The target was a WxL domain-containing protein, possibly a single domain of it. The site was made up almost entirely of loops, rich in alanine, glycine, serine and threonine.

Target sequence: MHDNIEKSKAGDTLAVALSRASGAGGSASAGGVYTTECVGPDGKIKWSASSHNLVVNQGLQDMNAKYFTGTTYTATWFLGLYGAAASNNPVAGDTAATHAGFTEIVPYSNATRPACTFGTPTTADPSVATNSASPAAFNINATATVGGAFLISNNTKSGTTGVLFSASDFASPGDRTVASGDTLNVTYTFSLDAA

Starting binder, a minibinder of 91 residues: SKMSEEERKKEMKKIKKEIKKMEKAYKKKEEELGKVAKKYKKLLKENGYDEDNFTDEMKELRAQMKAMEAEMLAMQLDSQKAYEELEKVAA

All structures and outcomes here were computed, and none was checked by experiment.

The starting binder laid two helices across the site. From the first, E30 touched target A85, L33 met target T103, and Y40 and K41 gathered around target A100. The second ran from R62, on target T98, through Q76 and Q80, both hydrogen-bonded to the backbone of target V106, to Y83, on target A142 and T143. Each mutant was made from and compared with the best design so far, called the template.

## Mutant 1

K41→N/M72→N reduced predicted binding. Binder K41 had hydrogen-bonded to the backbone of target S87 and lain against target V91, A100 and G101, while binder M72 only grazed target T103. Asparagine may have lacked the reach of either residue, but the mutant could not be placed reliably, and the starting design remained the template.

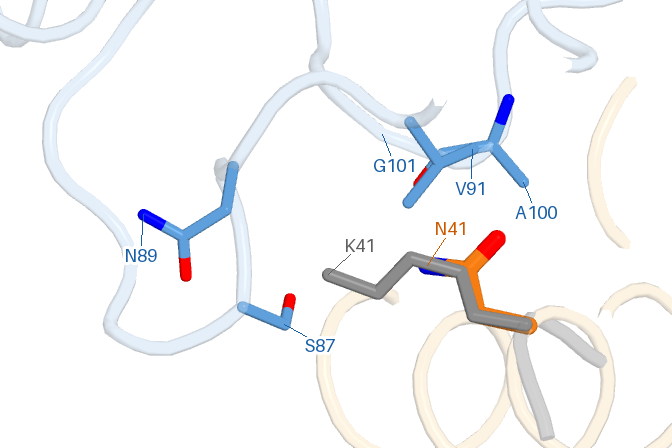
K41→N, overlaid on the template's pose, with the old side chain gray, the new one orange and target S87, V91, A100 and G101 blue. Here and below, any dashes link polar atoms that lie close in one sampled model; the text counts only contacts that most of the models share.

## Mutant 2

L33→R/R62→Y brought a large predicted gain and became the template. Binder L33 had simply rested on target T103. Arginine kept that contact and added hydrogen bonds to T103 and to the backbone of target H99 and A100. Loops often leave backbone carbonyls free, and these suit a long side chain with several donors.

Binder Y62 lay on target T98 as arginine had, so position 33 seemed the likelier source of the gain, though it was not tested alone. Elsewhere, binder E30 moved from target A85 to A84 and S87, binder K41 lost its bond to target S87, and binder Y49 left target A92.

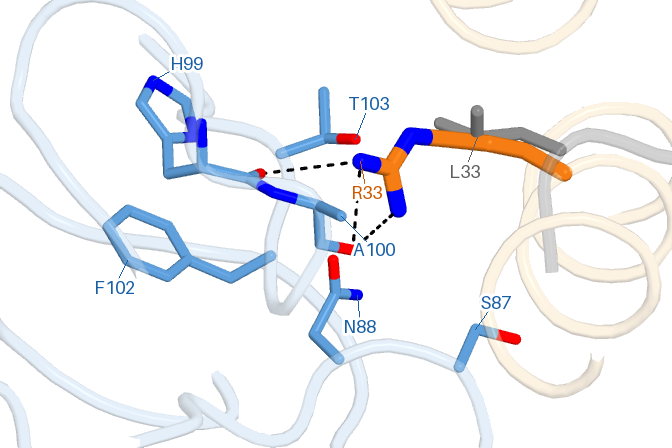
L33→R with target H99, A100, F102 and T103.

## Mutant 3

With Y62→R/Q76→M, computed binding went up. The restored R62 still rested on target T98. Further along the second helix, M76 gave up glutamine's hydrogen bond to the backbone of target V106 but spread across target I105, V106 and P107, and binder Y26 joined it on I105. A flexible nonpolar side chain plausibly suited this hydrophobic stretch, although the reversion may also have contributed. Both changes were carried forward.

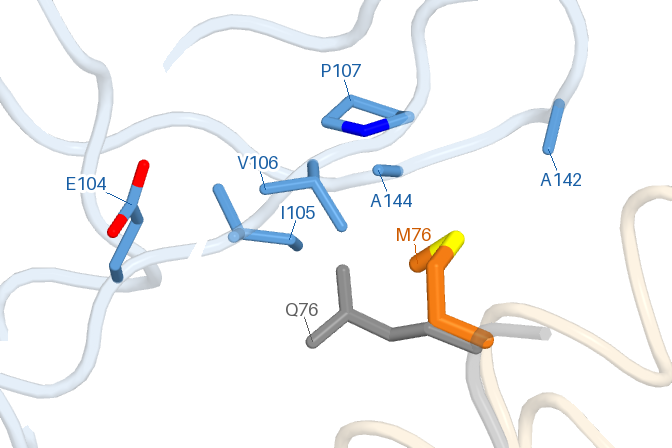
Q76→M beside target I105, V106 and P107.

## Mutant 4

E23→D/M65→F caused a large predicted loss and was dropped. Binder E23 had touched target T143, whereas the shorter aspartate held no steady contact. F65 stayed on target A100, binder Y26 lost target I105, and binder E69 gained a hydrogen bond to target T103. Either lost reach at 23 or a rigid ring disturbing the fit at 65 could have been responsible.

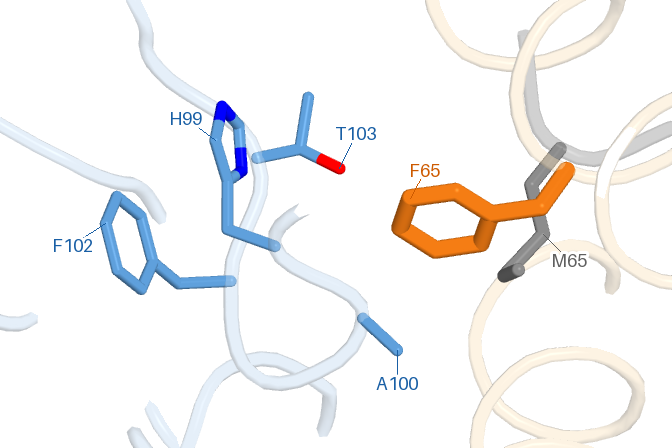
M65→F near target H99, A100, F102 and T103.

## Mutant 5

E23→L/M72→T was expected to be a much weaker binder, and the template stood. Binder E23 had leaned on target T143 and binder M72 on target T103. Leucine removed a charge, and threonine is shorter than methionine and less favorable in a helix. No dependable pose emerged to show whether either effect mattered.

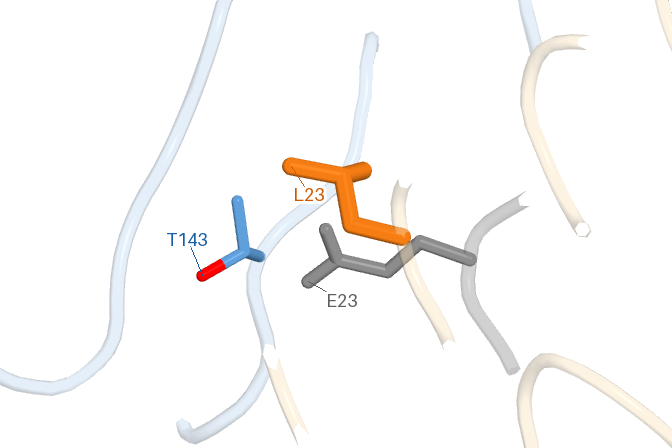
E23→L next to target T143.

## Mutant 6

Computed binding fell sharply with E51→K/M76→Q, so neither change was kept. E51, in the loop between the binder's helices, had hydrogen-bonded to target T98, and M76 had covered target I105, V106 and P107. Lysine cannot accept a hydrogen bond as glutamate does, and glutamine put an amide back beside a hydrophobic patch. The result fitted a preference for methionine at 76, but the paired change and an uncertain pose left that unproven.

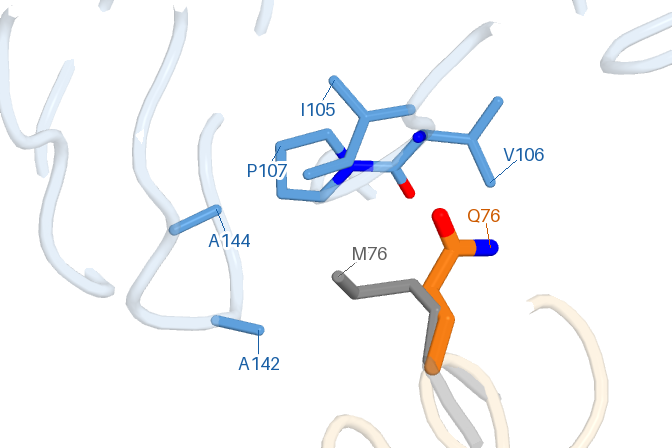
M76→Q, overlaid on the template's pose, with target I105, V106 and P107.

## Mutant 7

R33→L/M58→E greatly reduced predicted binding and was set aside. The binder took a different pose, in which L33 touched target A86 and arginine's hydrogen bonds to target H99, A100 and T103 were gone. Binder position 58 had no steady target contact before or after. Losing the arginine was therefore the more direct explanation, though the new charge at 58 could have affected the binder itself.

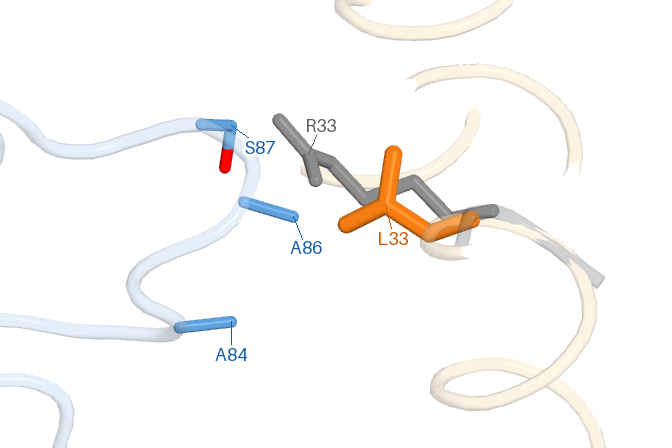
R33→L, with the template laid onto the mutant's pose, near target A84, A86 and S87.

## Mutant 8

E30→R/E51→K gave a large predicted loss, leaving the template in place. Binder E30 had hydrogen-bonded to target N88 and the backbone of target A84, and binder E51 to target T98. Both changes replaced an acceptor with a positively charged donor, which probably matched those partners poorly. The mutant's position on the target was too uncertain to confirm this.

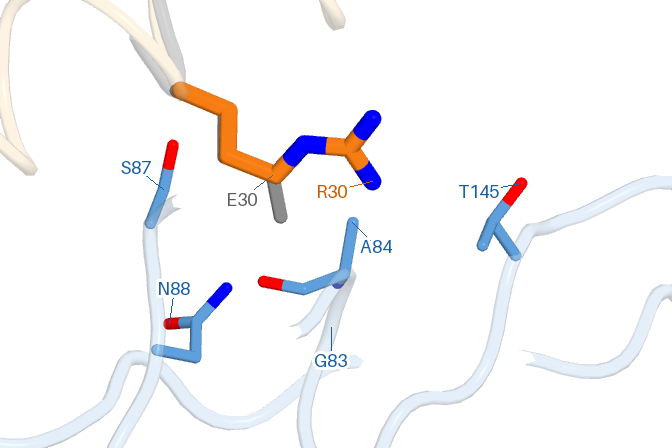
E30→R, overlaid on the template's pose, with target A84, S87 and N88.

## Mutant 9

After E30→T/R33→L, computed binding went far down, and the pair was discarded. The binder settled differently: T30 touched and hydrogen-bonded to target T145 in place of A84 and N88, and L33 found no lasting partner. Positions 30 and 33 lie about one helical turn apart, and their original hydrogen bonds may together have fixed the first helix against the target's loops.

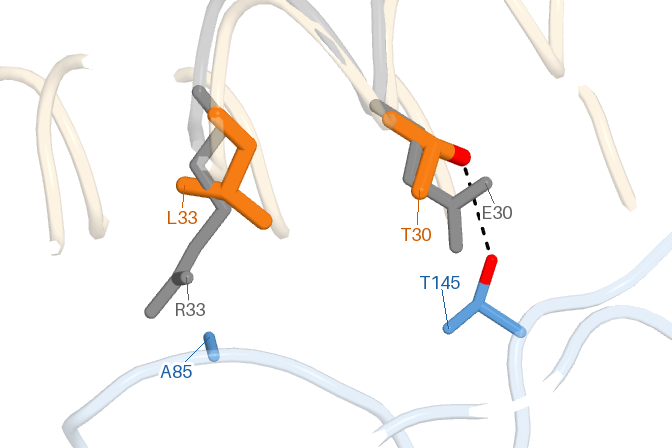
E30→T/R33→L, with the template laid onto the mutant's pose, near target A85 and T145.

## Mutant 10

Predicted binding was greatly reduced by E69→R/M76→A, which was not retained. Binder E69 had rested against target T103, and arginine reversed its charge and added bulk. Alanine at 76 was presumably too small to span target I105, V106 and P107. Without a trustworthy pose, the new contacts could not be assessed.

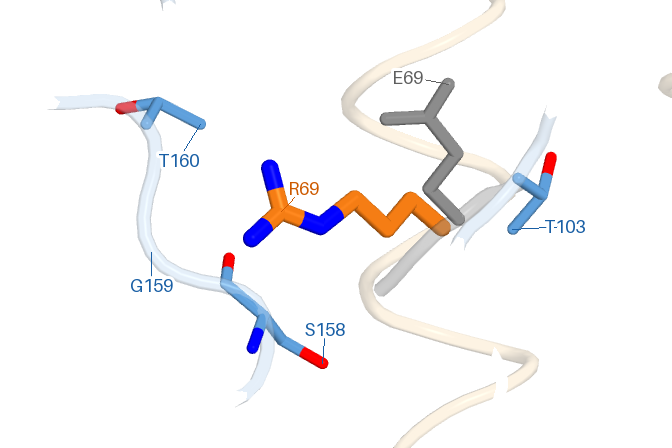
E69→R, overlaid on the template's pose, with target T103, S158 and T160.

## Mutant 11

E30→R/Y40→H was modelled as a far weaker binder and did not replace the template. Arginine again removed the carboxylate that had bonded to target A84 and N88, while histidine put a smaller ring where binder Y40 had met target A100. Neither mutant carrying R30 could be placed with confidence, which cast suspicion on that residue without isolating it.

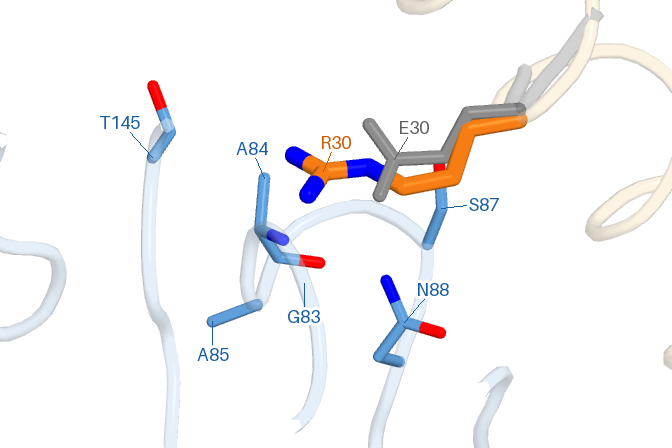
E30→R, overlaid on the template's pose, near target A84, A85, S87 and N88.

## Mutant 12

A large predicted loss followed K41→L/Y49→L, and both changes were dropped. L41 kept lysine's contacts with target V91 and A100, but L49, in the binder's loop, no longer held tyrosine's contact with target G93. Farther away, binder M76 lost target I105, while binder E23 and Y83 gained hydrogen bonds to target T143. A flat ring may fit against glycine better than a branched chain, but these modest shifts did not fully explain the size of the loss.

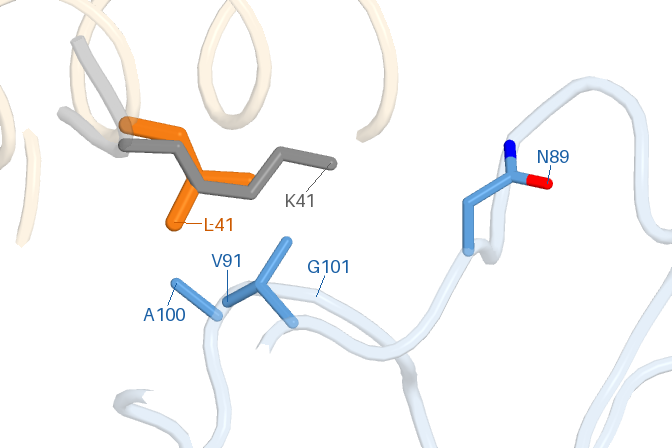
K41→L among target N89, V91, A100 and G101.

## Mutant 13

E23→P/E51→D sent computed binding steeply down, so the template was kept. Proline at 23, where glutamate had touched target T143, probably distorted the first helix, since it lacks a backbone amide hydrogen. Aspartate at 51 kept the charge but may have fallen short of target T98. Both ideas stayed tentative because no reliable pose was obtained.

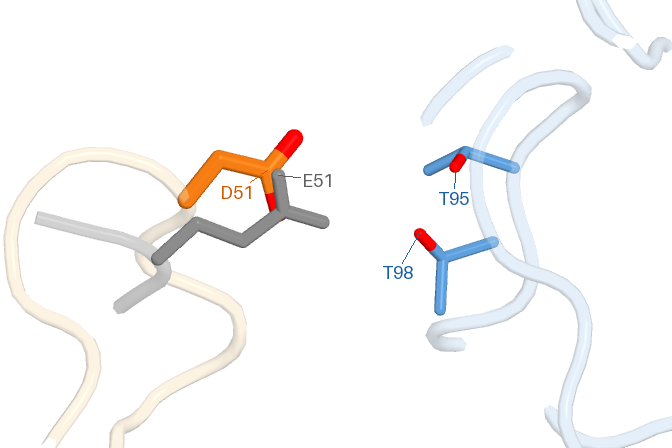
E51→D near target T95 and T98.

## Mutant 14

For Y26→R/K41→M, predicted binding was much reduced, and the mutant went no further. Binder Y26 had lain on target I105, a hydrophobic surface that a charged arginine might suit less well. Methionine preserved much of the length with which binder K41 had met target V91 and A100, but lacked its amino group. The complex was too poorly defined to tell which contacts survived.

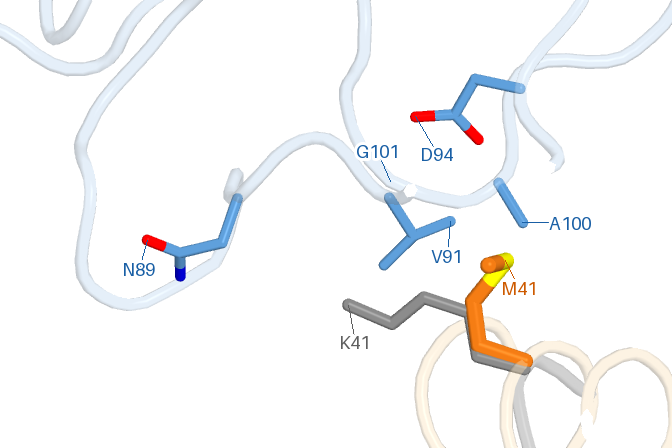
K41→M, overlaid on the template's pose, with target N89, V91, D94 and A100.

## Mutant 15

Y40→L/Y83→H improved predicted binding and became the template. L40 kept the contact with target A100, suggesting that no ring was needed there. H83 lay on target A142 and S180 as tyrosine had, and its hydrogen bond to target T143 now went to the backbone. Binder E23 also gained a hydrogen bond to target T143, and binder R33 came to rest on target F102. The smaller side chains may have let the helices seat more closely, but neither change could be credited alone.

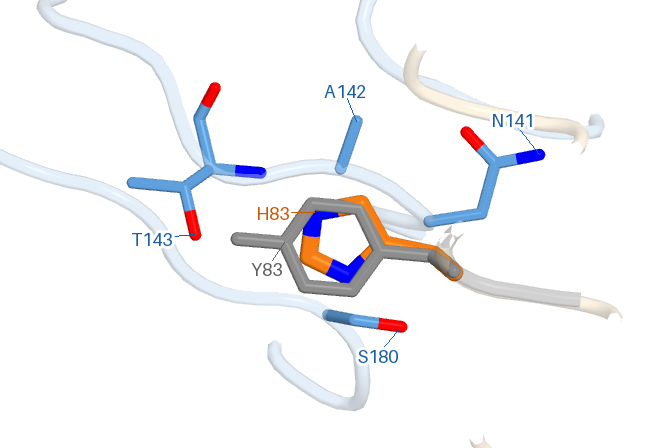
Y83→H with target N141, A142, T143 and S180.

## Mutant 16

E30→S/R62→K produced a predicted loss and was not adopted. Binder E30 had bonded to target A84 and N88 and lain against S87, whereas serine only brushed S87 and N88. K62 formed a hydrogen bond to target T98, where arginine had made a packing contact. Binder R33 also lost its packing on target F102, binder L73 left target S158, and binder Q80 lost a bond to the backbone of target Y108. Serine's short reach was a plausible cause, though lysine may have shared in the effect.

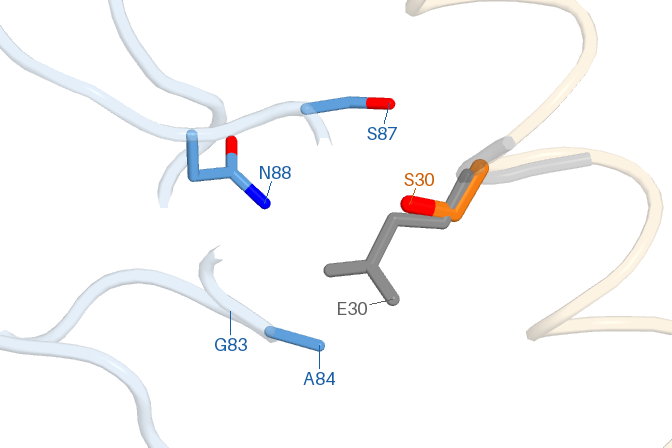
E30→S beside target A84, S87 and N88.

## The resulting design

Mutant 15 was the best overall. It differed from the start by L33→R/Y40→L/Q76→M/Y83→H, had a confidently modelled interface, and was expected to be a much stronger binder.

Its sequence: SKMSEEERKKEMKKIKKEIKKMEKAYKKKEEERGKVAKKLKKLLKENGYDEDNFTDEMKELRAQMKAMEAEMLAMMLDSQKAHEELEKVAA

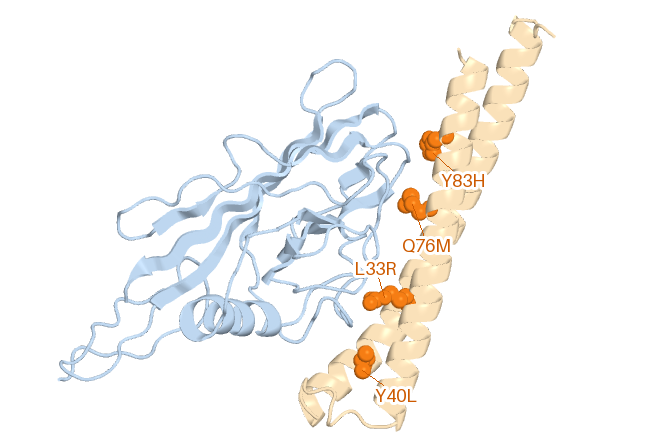
The whole complex, with the target pale blue, the binder pale orange and the side chains of L33→R/Y40→L/Q76→M/Y83→H as orange spheres.

Because changes always came in pairs, preferences at single positions remained inferences. On the first helix, the predictions favored long polar side chains able to reach the backbone of the target's loops: arginine at 33 for target H99, A100 and F102, glutamate at 30 for target A84, and lysine at 41 for target N89. Leucine at 40 was enough to cover target A100.

On the second helix, they favored methionine at 76 against target V106 and P107, with the first helix's Y26 alongside on target I105. Methionines at 65 and 72 covered target A100 and T103, and histidine at 83 joined binder E23 at target T143. Binder Q80, never varied, bonded to target V106, Y108 and N141. In the connecting loop, the favored residues were tyrosine at 49 for target G93 and glutamate at 51 for target T98.

The predictions argued against leucine at 33, short or positive residues at 30, replacing the lysine at 41, a small or polar residue at 76, a bulky ring at 65, and giving up the glutamates at 23, 51 or 69.